# Designing a Helical Minibinder for a CATRA-Associated Small Protein

The starting design was an 87-residue helical minibinder that laid its second and third helices against the CATRA-Associated Small Protein domain-containing protein from Saccharothrix. All structures and binding effects were computed, not measured.

Target sequence: MLEEEVVDHARAVLDDLLGWEMTGQGWREVAELVADLTEAVRSGASDAVHDATEDLAVVAPVRATRIGEEPVVPPPPFVLERRSETLDSLRANENVEGDDERPDAG

Starting design: DEEEEVIDELYDRMDRMEDELDEIDNEEEIERNFDYKMEAAREIVNEMIINIDDAEERKEILKRLRRVLKRYRRKRRRIERRRRRRR

A model of the two together, with the target as the first chain:
């Protein structure tokens, strides 16, 4: 079971992410960090979620504009899908009473 | 060239972070160092984003930085657990 403070921090960073602007390469890097966060949430280990959340927060763009050869863009769909997977996993963890996310054969 | 010099500098900074971590052996030092390590990590990411275009190199830098930060967090937790056991 995840600690409430860890869940709140993960949600806050995922919420902040909606306002980020990054290059396409930046978003691919973020997507990997978000996937790692999803796996940490599914493990149920608060330390793992804390670590993955901080790793994601560290790459948050600074308000200083990127110097301009590649455009920065808001989150593309593949990042938003990964973000949604993490948020779904966080909700499932809040309801952890023996019912997990294994509803059927995958 | 200048990109290679930035890359070398970033790895040197991460090496120093790891060396400093190895010297920390008590909770007070770890907590004092935590804020500095997080700020140093953000500066490394920002410099990487500004100066390095090579996607493979950026992945390697991020992997190394994440490993350094994970070691710091694990050591902090180990020290805290050791302290609780001494009670």
């Amino acid at each position: 079971m995840l600690e409430e403070e860890v869940v709140d921090h993960a949600r806050a960073v995922l919420d902040d992410l909606l306002g980020w602007e990054m290059t396409g390469q930046g978003w691919r890097e973020v997507a990997e960090l978000v996937a790692d966060l999803t796996e940490a949430v599914r493990s149920g280990a608060s330390d793992a979620v804390h670590d993955a959340t901080e790793d994601l927060a560290v790459v948050a763009p600074v308000r200083a504009t990127r110097i301009g050869e590649e455009p920065v863009v808001p989150p593309p769909p593949f990042v938003l899908e990964r973000r949604s997977e993490t948020l779904d996993s966080l909700r499932a963890n809040e309801n952890v009473e023996g019912d997990d996310e294994r509803p059927d054969a995958g | 060239d200048e990109e290679e010099e930035v890359i070398d500098e970033l790895y040197d900074r991460m090496d120093r972070m790891e060396d400093e971590l190895d010297e920390i052996d008590n909770e007070e030092e770890i907590e004092r160092n935590f804020d500095y390590k997080m700020e140093a990590a953000r500066e490394i990411v920002n410099e990487m984003i500004i100066n390095i275009d090579d996607a493979e190199e950026r992945k390697e830098i991020l992997k190394r930085l994440r490993r350094v930060l994970k070691r710091y967090r694990r050591k902090r937790r180990r020290i805290e657990r050791r302290r609780r056991r001494r009670r």

On binder helix 2, Ala41, Val45 and Asn46 rested against target Val58, Val59 and Val62, respectively. On helix 3, Arg58, Arg66, Arg73 and Arg77 formed salt bridges with acidic target side chains. Each candidate was made by replacing binder residues in the best design so far; the contact partners named below belong to the target.

## The end of helix 2 and the adjoining loop

The first candidate changed Ile49 to Gln and Asp53 to Arg. The Ile49 backbone had hydrogen-bonded to target Arg66, while Asp53, in the loop, had no lasting partner. Predicted affinity increased, and both replacements were kept. Gln49 hydrogen-bonded to the backbone of Val59, and Arg53 grazed Glu70. The amide may have anchored the helix, although neither replacement was tested alone.

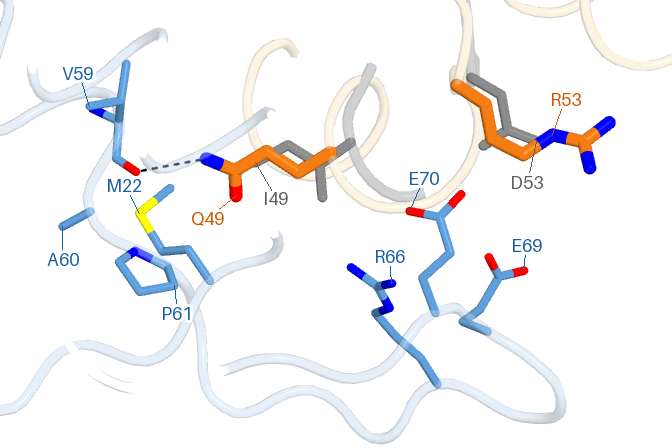
Ile49 to Gln and Asp53 to Arg near target Val59, Arg66 and Glu70, with old side chains gray, new ones orange and target residues blue. Throughout, dashed lines are the polar contacts of just the one model drawn; the description keeps to bonds found in a majority of the models.

## The acidic surface and the valine patch

Next came Arg58 to Met, Arg66 to Tyr and Arg73 to Ala. These arginines had paired, respectively, with Glu29; with Asp36 and Asp55; and with Asp51, Glu54 and Asp55. Predicted binding was greatly reduced. No reliable pose emerged, probably because so much charge pairing disappeared at once.

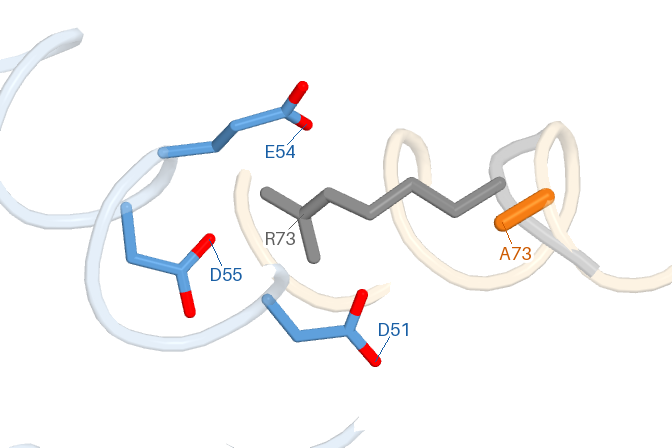
Arg73 to Ala, laid onto the earlier pose beside target Asp51, Glu54 and Asp55.

Arg42 to Lys and Arg73 to Lys conserved charge. Arg42, on helix 2, had touched Val58 and hydrogen-bonded to the Ala57 backbone, while Arg73 had bridged three carboxylates. Predicted affinity decreased sharply. Lys42 held no steady contact, and Lys73 kept Asp51 and Glu54 but lost Asp55. Lysine's single amino group apparently could not match the reach of arginine's broad guanidinium.

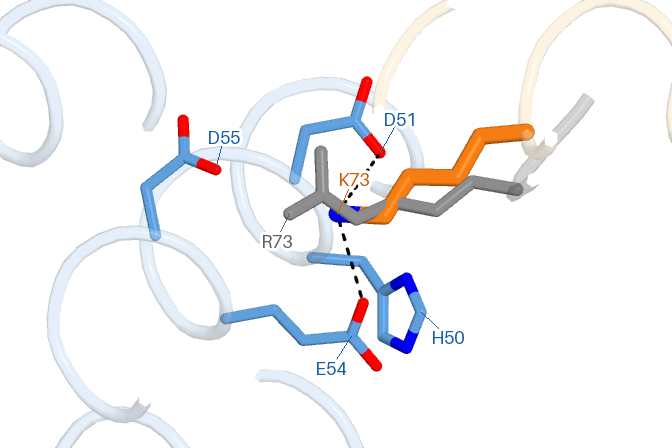
Arg73 to Lys beside target His50, Asp51, Glu54 and Asp55.

Another candidate combined Met38 to Arg, Val45 to Met and Arg73 to Ile. Met38 had brushed Glu54 and Val58, Val45 had lain against Val58 and Val59, and Arg73 had held its acidic cluster. The set was predicted to be strongly deleterious, with no dependable pose. Isoleucine cannot form salt bridges, and methionine may have crowded the valines.

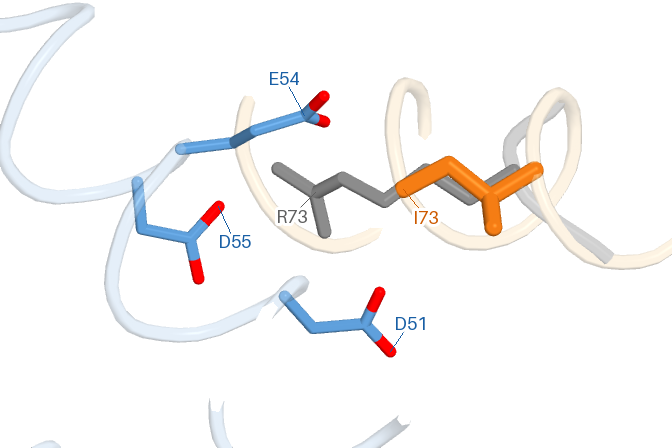
Arg73 to Ile, superimposed on the earlier pose near target Asp51, Glu54 and Asp55.

Asn46 to His, Ala55 to Leu and Arg73 to Gln altered residues touching Val62, Gln25 and the acidic cluster, respectively. Predicted binding was much reduced, and the binder's placement became uncertain. Glutamine can donate hydrogen bonds, but its lack of charge plausibly contributed to the loss.

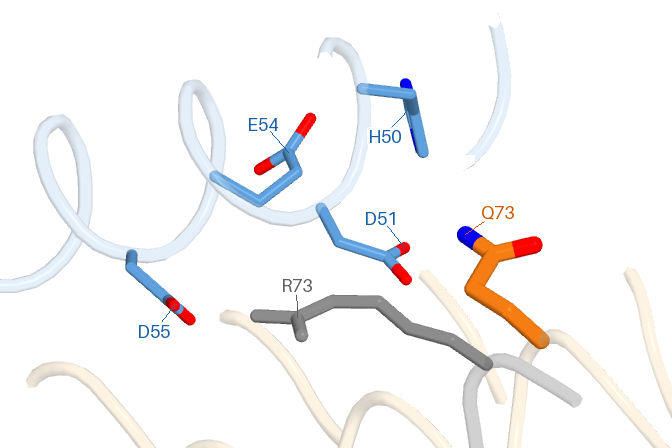
Arg73 to Gln with target His50, Asp51, Glu54 and Asp55.

The following candidate changed Arg42 to Glu, Ile50 to Val and Leu62 to Tyr. Arg42 had engaged Ala57 and Val58, Ile50 target Arg66, and Leu62 Glu29. Predicted affinity decreased greatly, leaving no convincing pose. Among the possible causes, glutamate cannot donate arginine's hydrogen bond and brings negative charge toward an acidic target.

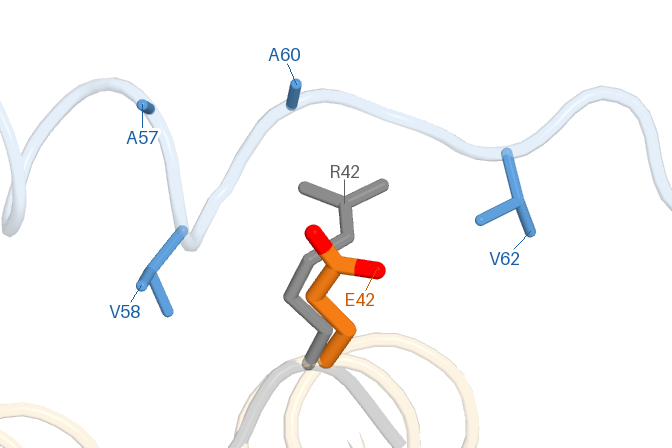
Arg42 to Glu, laid onto the earlier pose near target Ala57 and Val58.

Glu9 to Arg, Val45 to Ala and Ile79 to Leu spanned all three helices, though only Val45 had steady partners, Val58 and Val59. Predicted binding was improved, and this became the best design so far. Ala45 still touched both valines, Arg9 and Leu79 made no lasting contacts, and binder Leu62 left Glu29. The smaller side chain may have fitted the patch more comfortably, but the other replacements could have contributed through overall charge or helix stability.

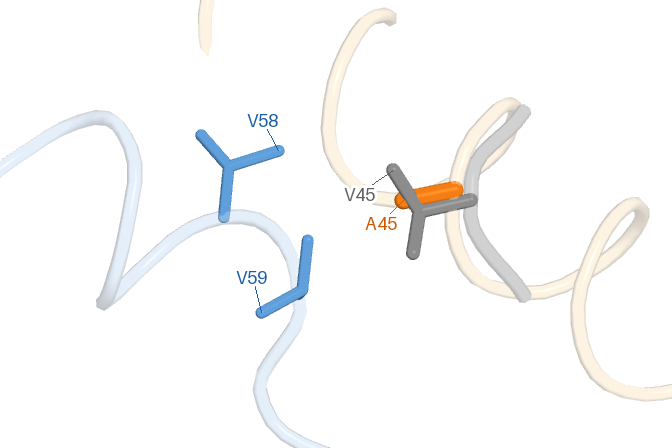
Val45 to Ala against target Val58 and Val59.

## The edges of the interface

Toward opposite ends of helix 3, Arg58 to Gln was paired with Arg77 to His. Arg58 had contacted Gln25 and Glu29, and Arg77 Asp47 and Asp51. The pair was predicted to be highly deleterious. Gln58 only grazed Gln25, and His77 had no stable partner. Binder Lys59 and Leu62 now touched Glu29, apparently without making up for the lost salt bridges.

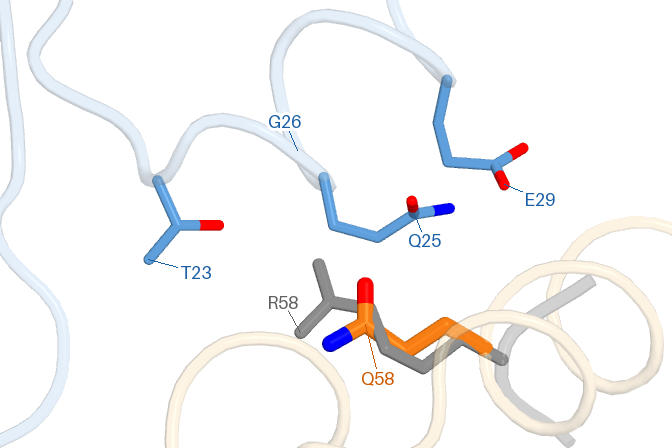
Arg58 to Gln near target Gln25 and Glu29.

The next replacements were Gln49 to Asn, Arg53 to Lys and Tyr72 to Ile. Only Gln49 had held a steady contact, with the Val59 backbone. Predicted binding was essentially unchanged, and the candidate was not kept. The Asn49 backbone bonded to target Arg66 instead, while binder Arg42 lost its bond to Ala57 and Arg58 left Gln25. The bond to Val59 thus seemed dispensable here.

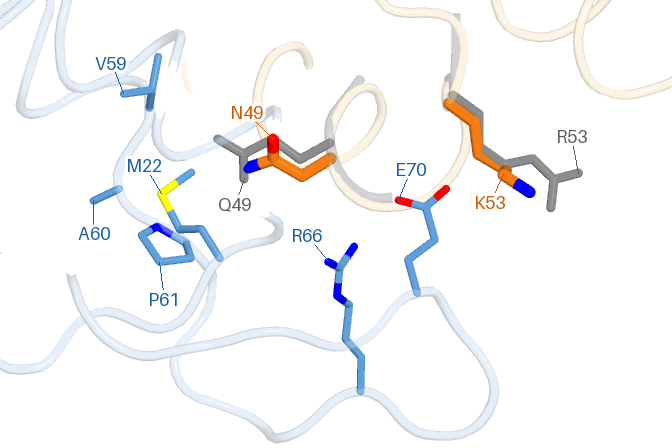
Gln49 to Asn and Arg53 to Lys near target Val59, Arg66 and Glu70.

Gln49 to Met came with Glu57 to Asp and Arg73 to Glu. Gln49 had bonded to Val59 and Arg73 to the acidic cluster, whereas Glu57 had no regular partner. A large decrease in predicted affinity followed. The pose shifted, with Met49 against Gly26, Glu29 and Val59, and Glu73 disengaged, probably repelled by the carboxylates.

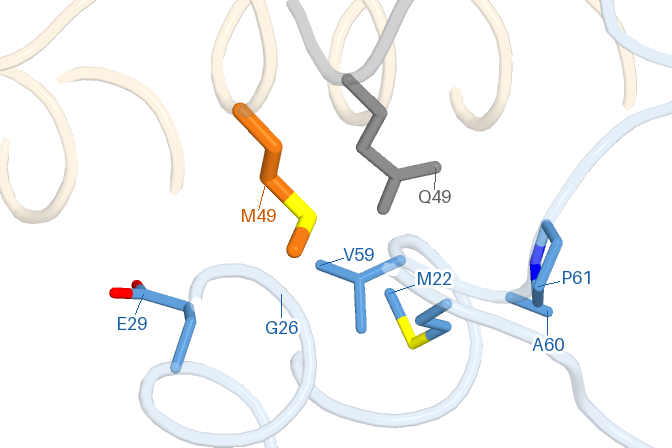
Gln49 to Met beside target Gly26, Glu29 and Val59.

Arg42 to Lys, Gln49 to Leu and Ala55 to Pro replaced the residues bonded to the Ala57 and Val59 backbones and one touching Gln25. Predicted binding was severely reduced. Lys42 touched Val58 and Leu49 touched Glu29, but both hydrogen bonds were gone; Pro55 left Gln25, and binder Ala45 left Val58. Together these losses may have loosened helix 2 from the target.

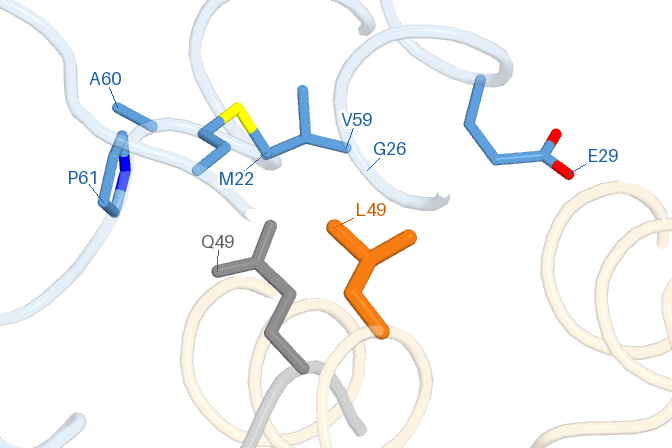
Gln49 to Leu beside target Glu29 and Val59.

## Around target Glu54 and Val58

A further candidate carried Phe34 to His, Met38 to Glu and Arg73 to Lys. All three original residues had contacted Glu54, Phe34 only faintly. Predicted affinity decreased steeply. His34 made no steady contact, Glu38 sat close to Glu54, and Lys73 paired only with Asp51. Repulsion between the glutamates probably compounded the loss of salt bridges.

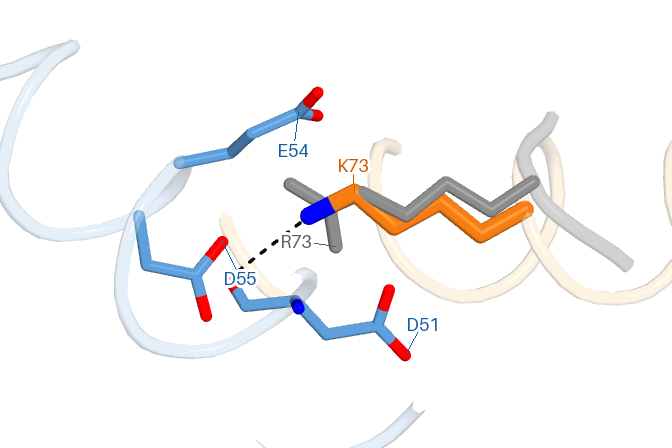
Arg73 to Lys with target Asp51, Glu54 and Asp55.

Arg73 to Gly and Arg77 to Val changed neighbors one helical turn apart that had both paired with Asp51. The combination was predicted to be very deleterious, and no trustworthy pose remained. Neither new residue complements an acid, and glycine may also have weakened the helix.

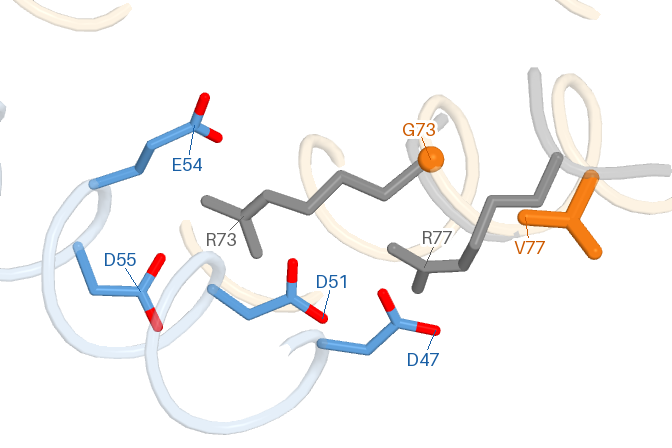
Arg73 to Gly and Arg77 to Val, laid onto the earlier pose near target Asp47, Asp51, Glu54 and Asp55.

Met38 to Trp was tried with Arg58 to Lys and Leu65 to Thr. Met38 had rested on Glu54, Arg58 on Gln25 and Glu29, and Leu65 lightly on Val58. Predicted binding was greatly reduced. Trp38 spread across Glu54, Ala57 and Val58, but Lys58 merely brushed Thr23 and Thr65 lost contact. The added packing seemingly could not offset losses such as the Glu29 salt bridge.

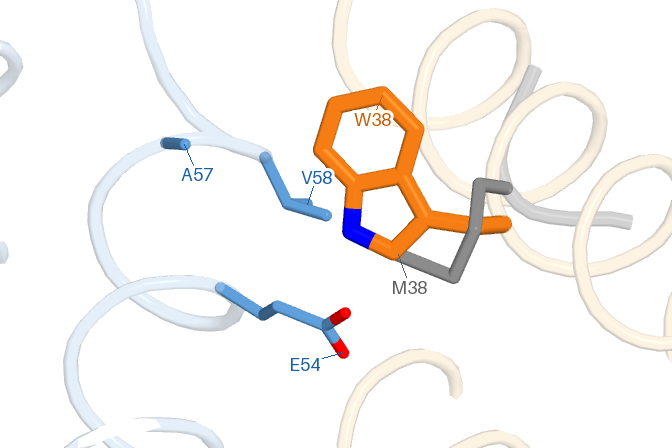
Met38 to Trp against target Glu54, Ala57 and Val58.

Phe34 to Gln, Asn46 to Arg and Leu65 to Arg followed. Asn46 had leaned on Val62, while Phe34 and Leu65 had skimmed Glu54 and Val58, respectively. Predicted affinity decreased greatly, and the binder could not be placed reliably. Long, charged side chains may have been ill suited to the nonpolar valines.

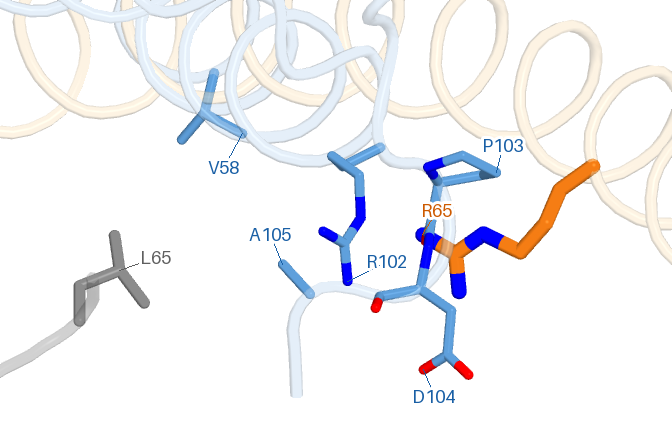
Leu65 to Arg, superimposed on the earlier pose near target Val58, Arg102 and Asp104.

## Around target Gln25 and Glu29

Arg58 to Tyr and Arg77 to Leu replaced the salt-bridge partners of Glu29 and Asp51. Predicted binding was reduced, though less than with glutamine and histidine at these positions. Leu77 had no steady partner, but Tyr58 still lay against Gln25 and Glu29, and binder Leu69 reached Val58. This packing may have cushioned the loss of charge.

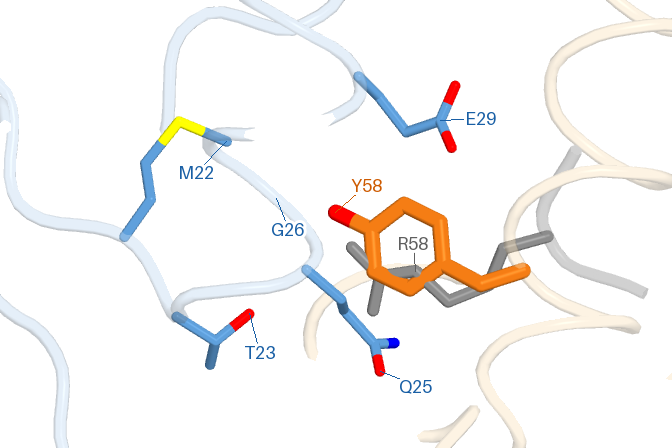
Arg58 to Tyr beside target Gln25 and Glu29.

Phe34 to Ile and Ala55 to Val altered a faint contact with Glu54 and a firmer one with Gln25. The pair was predicted to be about neutral and was not kept. Val55 still touched Gln25, and Ile34 had no lasting contact, suggesting some tolerance at both sites. Elsewhere, binder Arg53 gained a salt bridge to Glu70, while Arg58 lost its packing against Glu29.

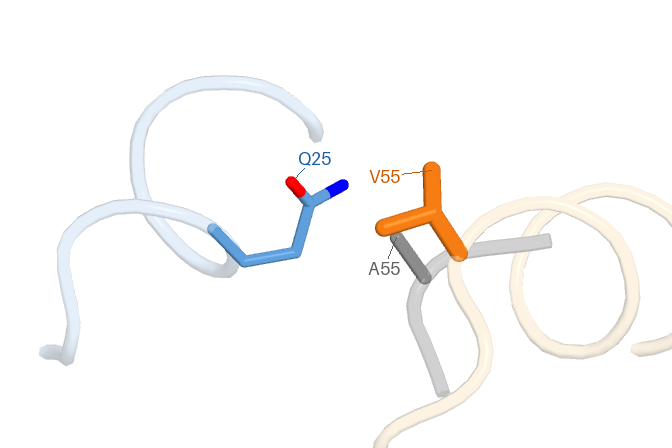
Ala55 to Val against target Gln25.

Arg58 to Asp and Arg77 to Met again changed the arginines paired with Glu29 and Asp51. Predicted affinity decreased sharply, with no credible pose. Neither salt bridge could form, and Asp58 probably repelled Glu29.

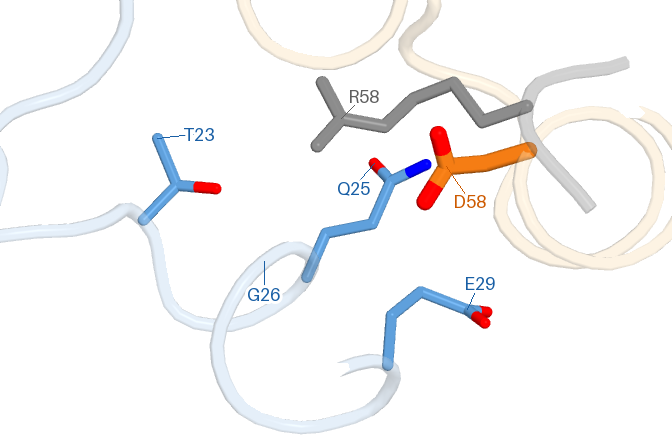
Arg58 to Asp near target Gln25 and Glu29.

## The interface as a whole

The best design overall carried Ile49 to Gln, Asp53 to Arg, Glu9 to Arg, Val45 to Ala and Ile79 to Leu. Its interface was modelled with confidence, and its predicted binding was greatly improved over the start.

Final design: DEEEEVIDRLYDRMDRMEDELDEIDNEEEIERNFDYKMEAAREIANEMQINIRDAEERKEILKRLRRVLKRYRRKRRRLERRRRRRR

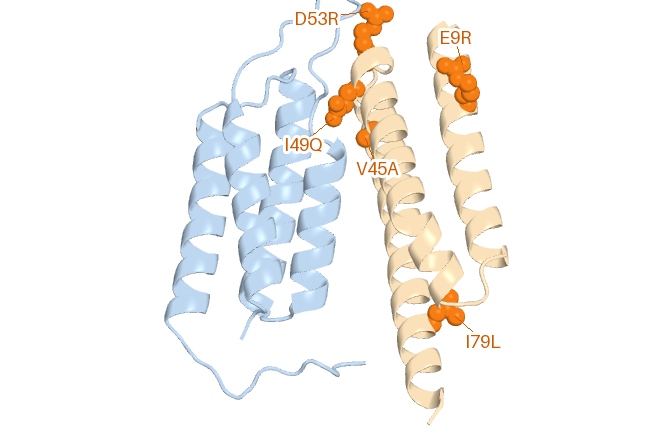
The final complex, with the target pale blue, the binder pale orange and side chains that differ from the start as orange spheres.

The predictions favor a binder with arginines at positions 58, 66, 73 and 77 of helix 3, facing target Glu29, Asp36, Asp51, Glu54 and Asp55. Every candidate that replaced Arg58 or Arg73, even with lysine, lost predicted affinity, although other replacements always came along. On helix 2, they favor small nonpolar residues at 41 and 45 against the target's valines, arginine at 42 to reach the Ala57 backbone, and an amide side chain at 49. They argue against acidic residues at binder positions 38, 42, 58 and 73, against adding arginine at 46 and 65, and against trading salt bridges for hydrophobic bulk.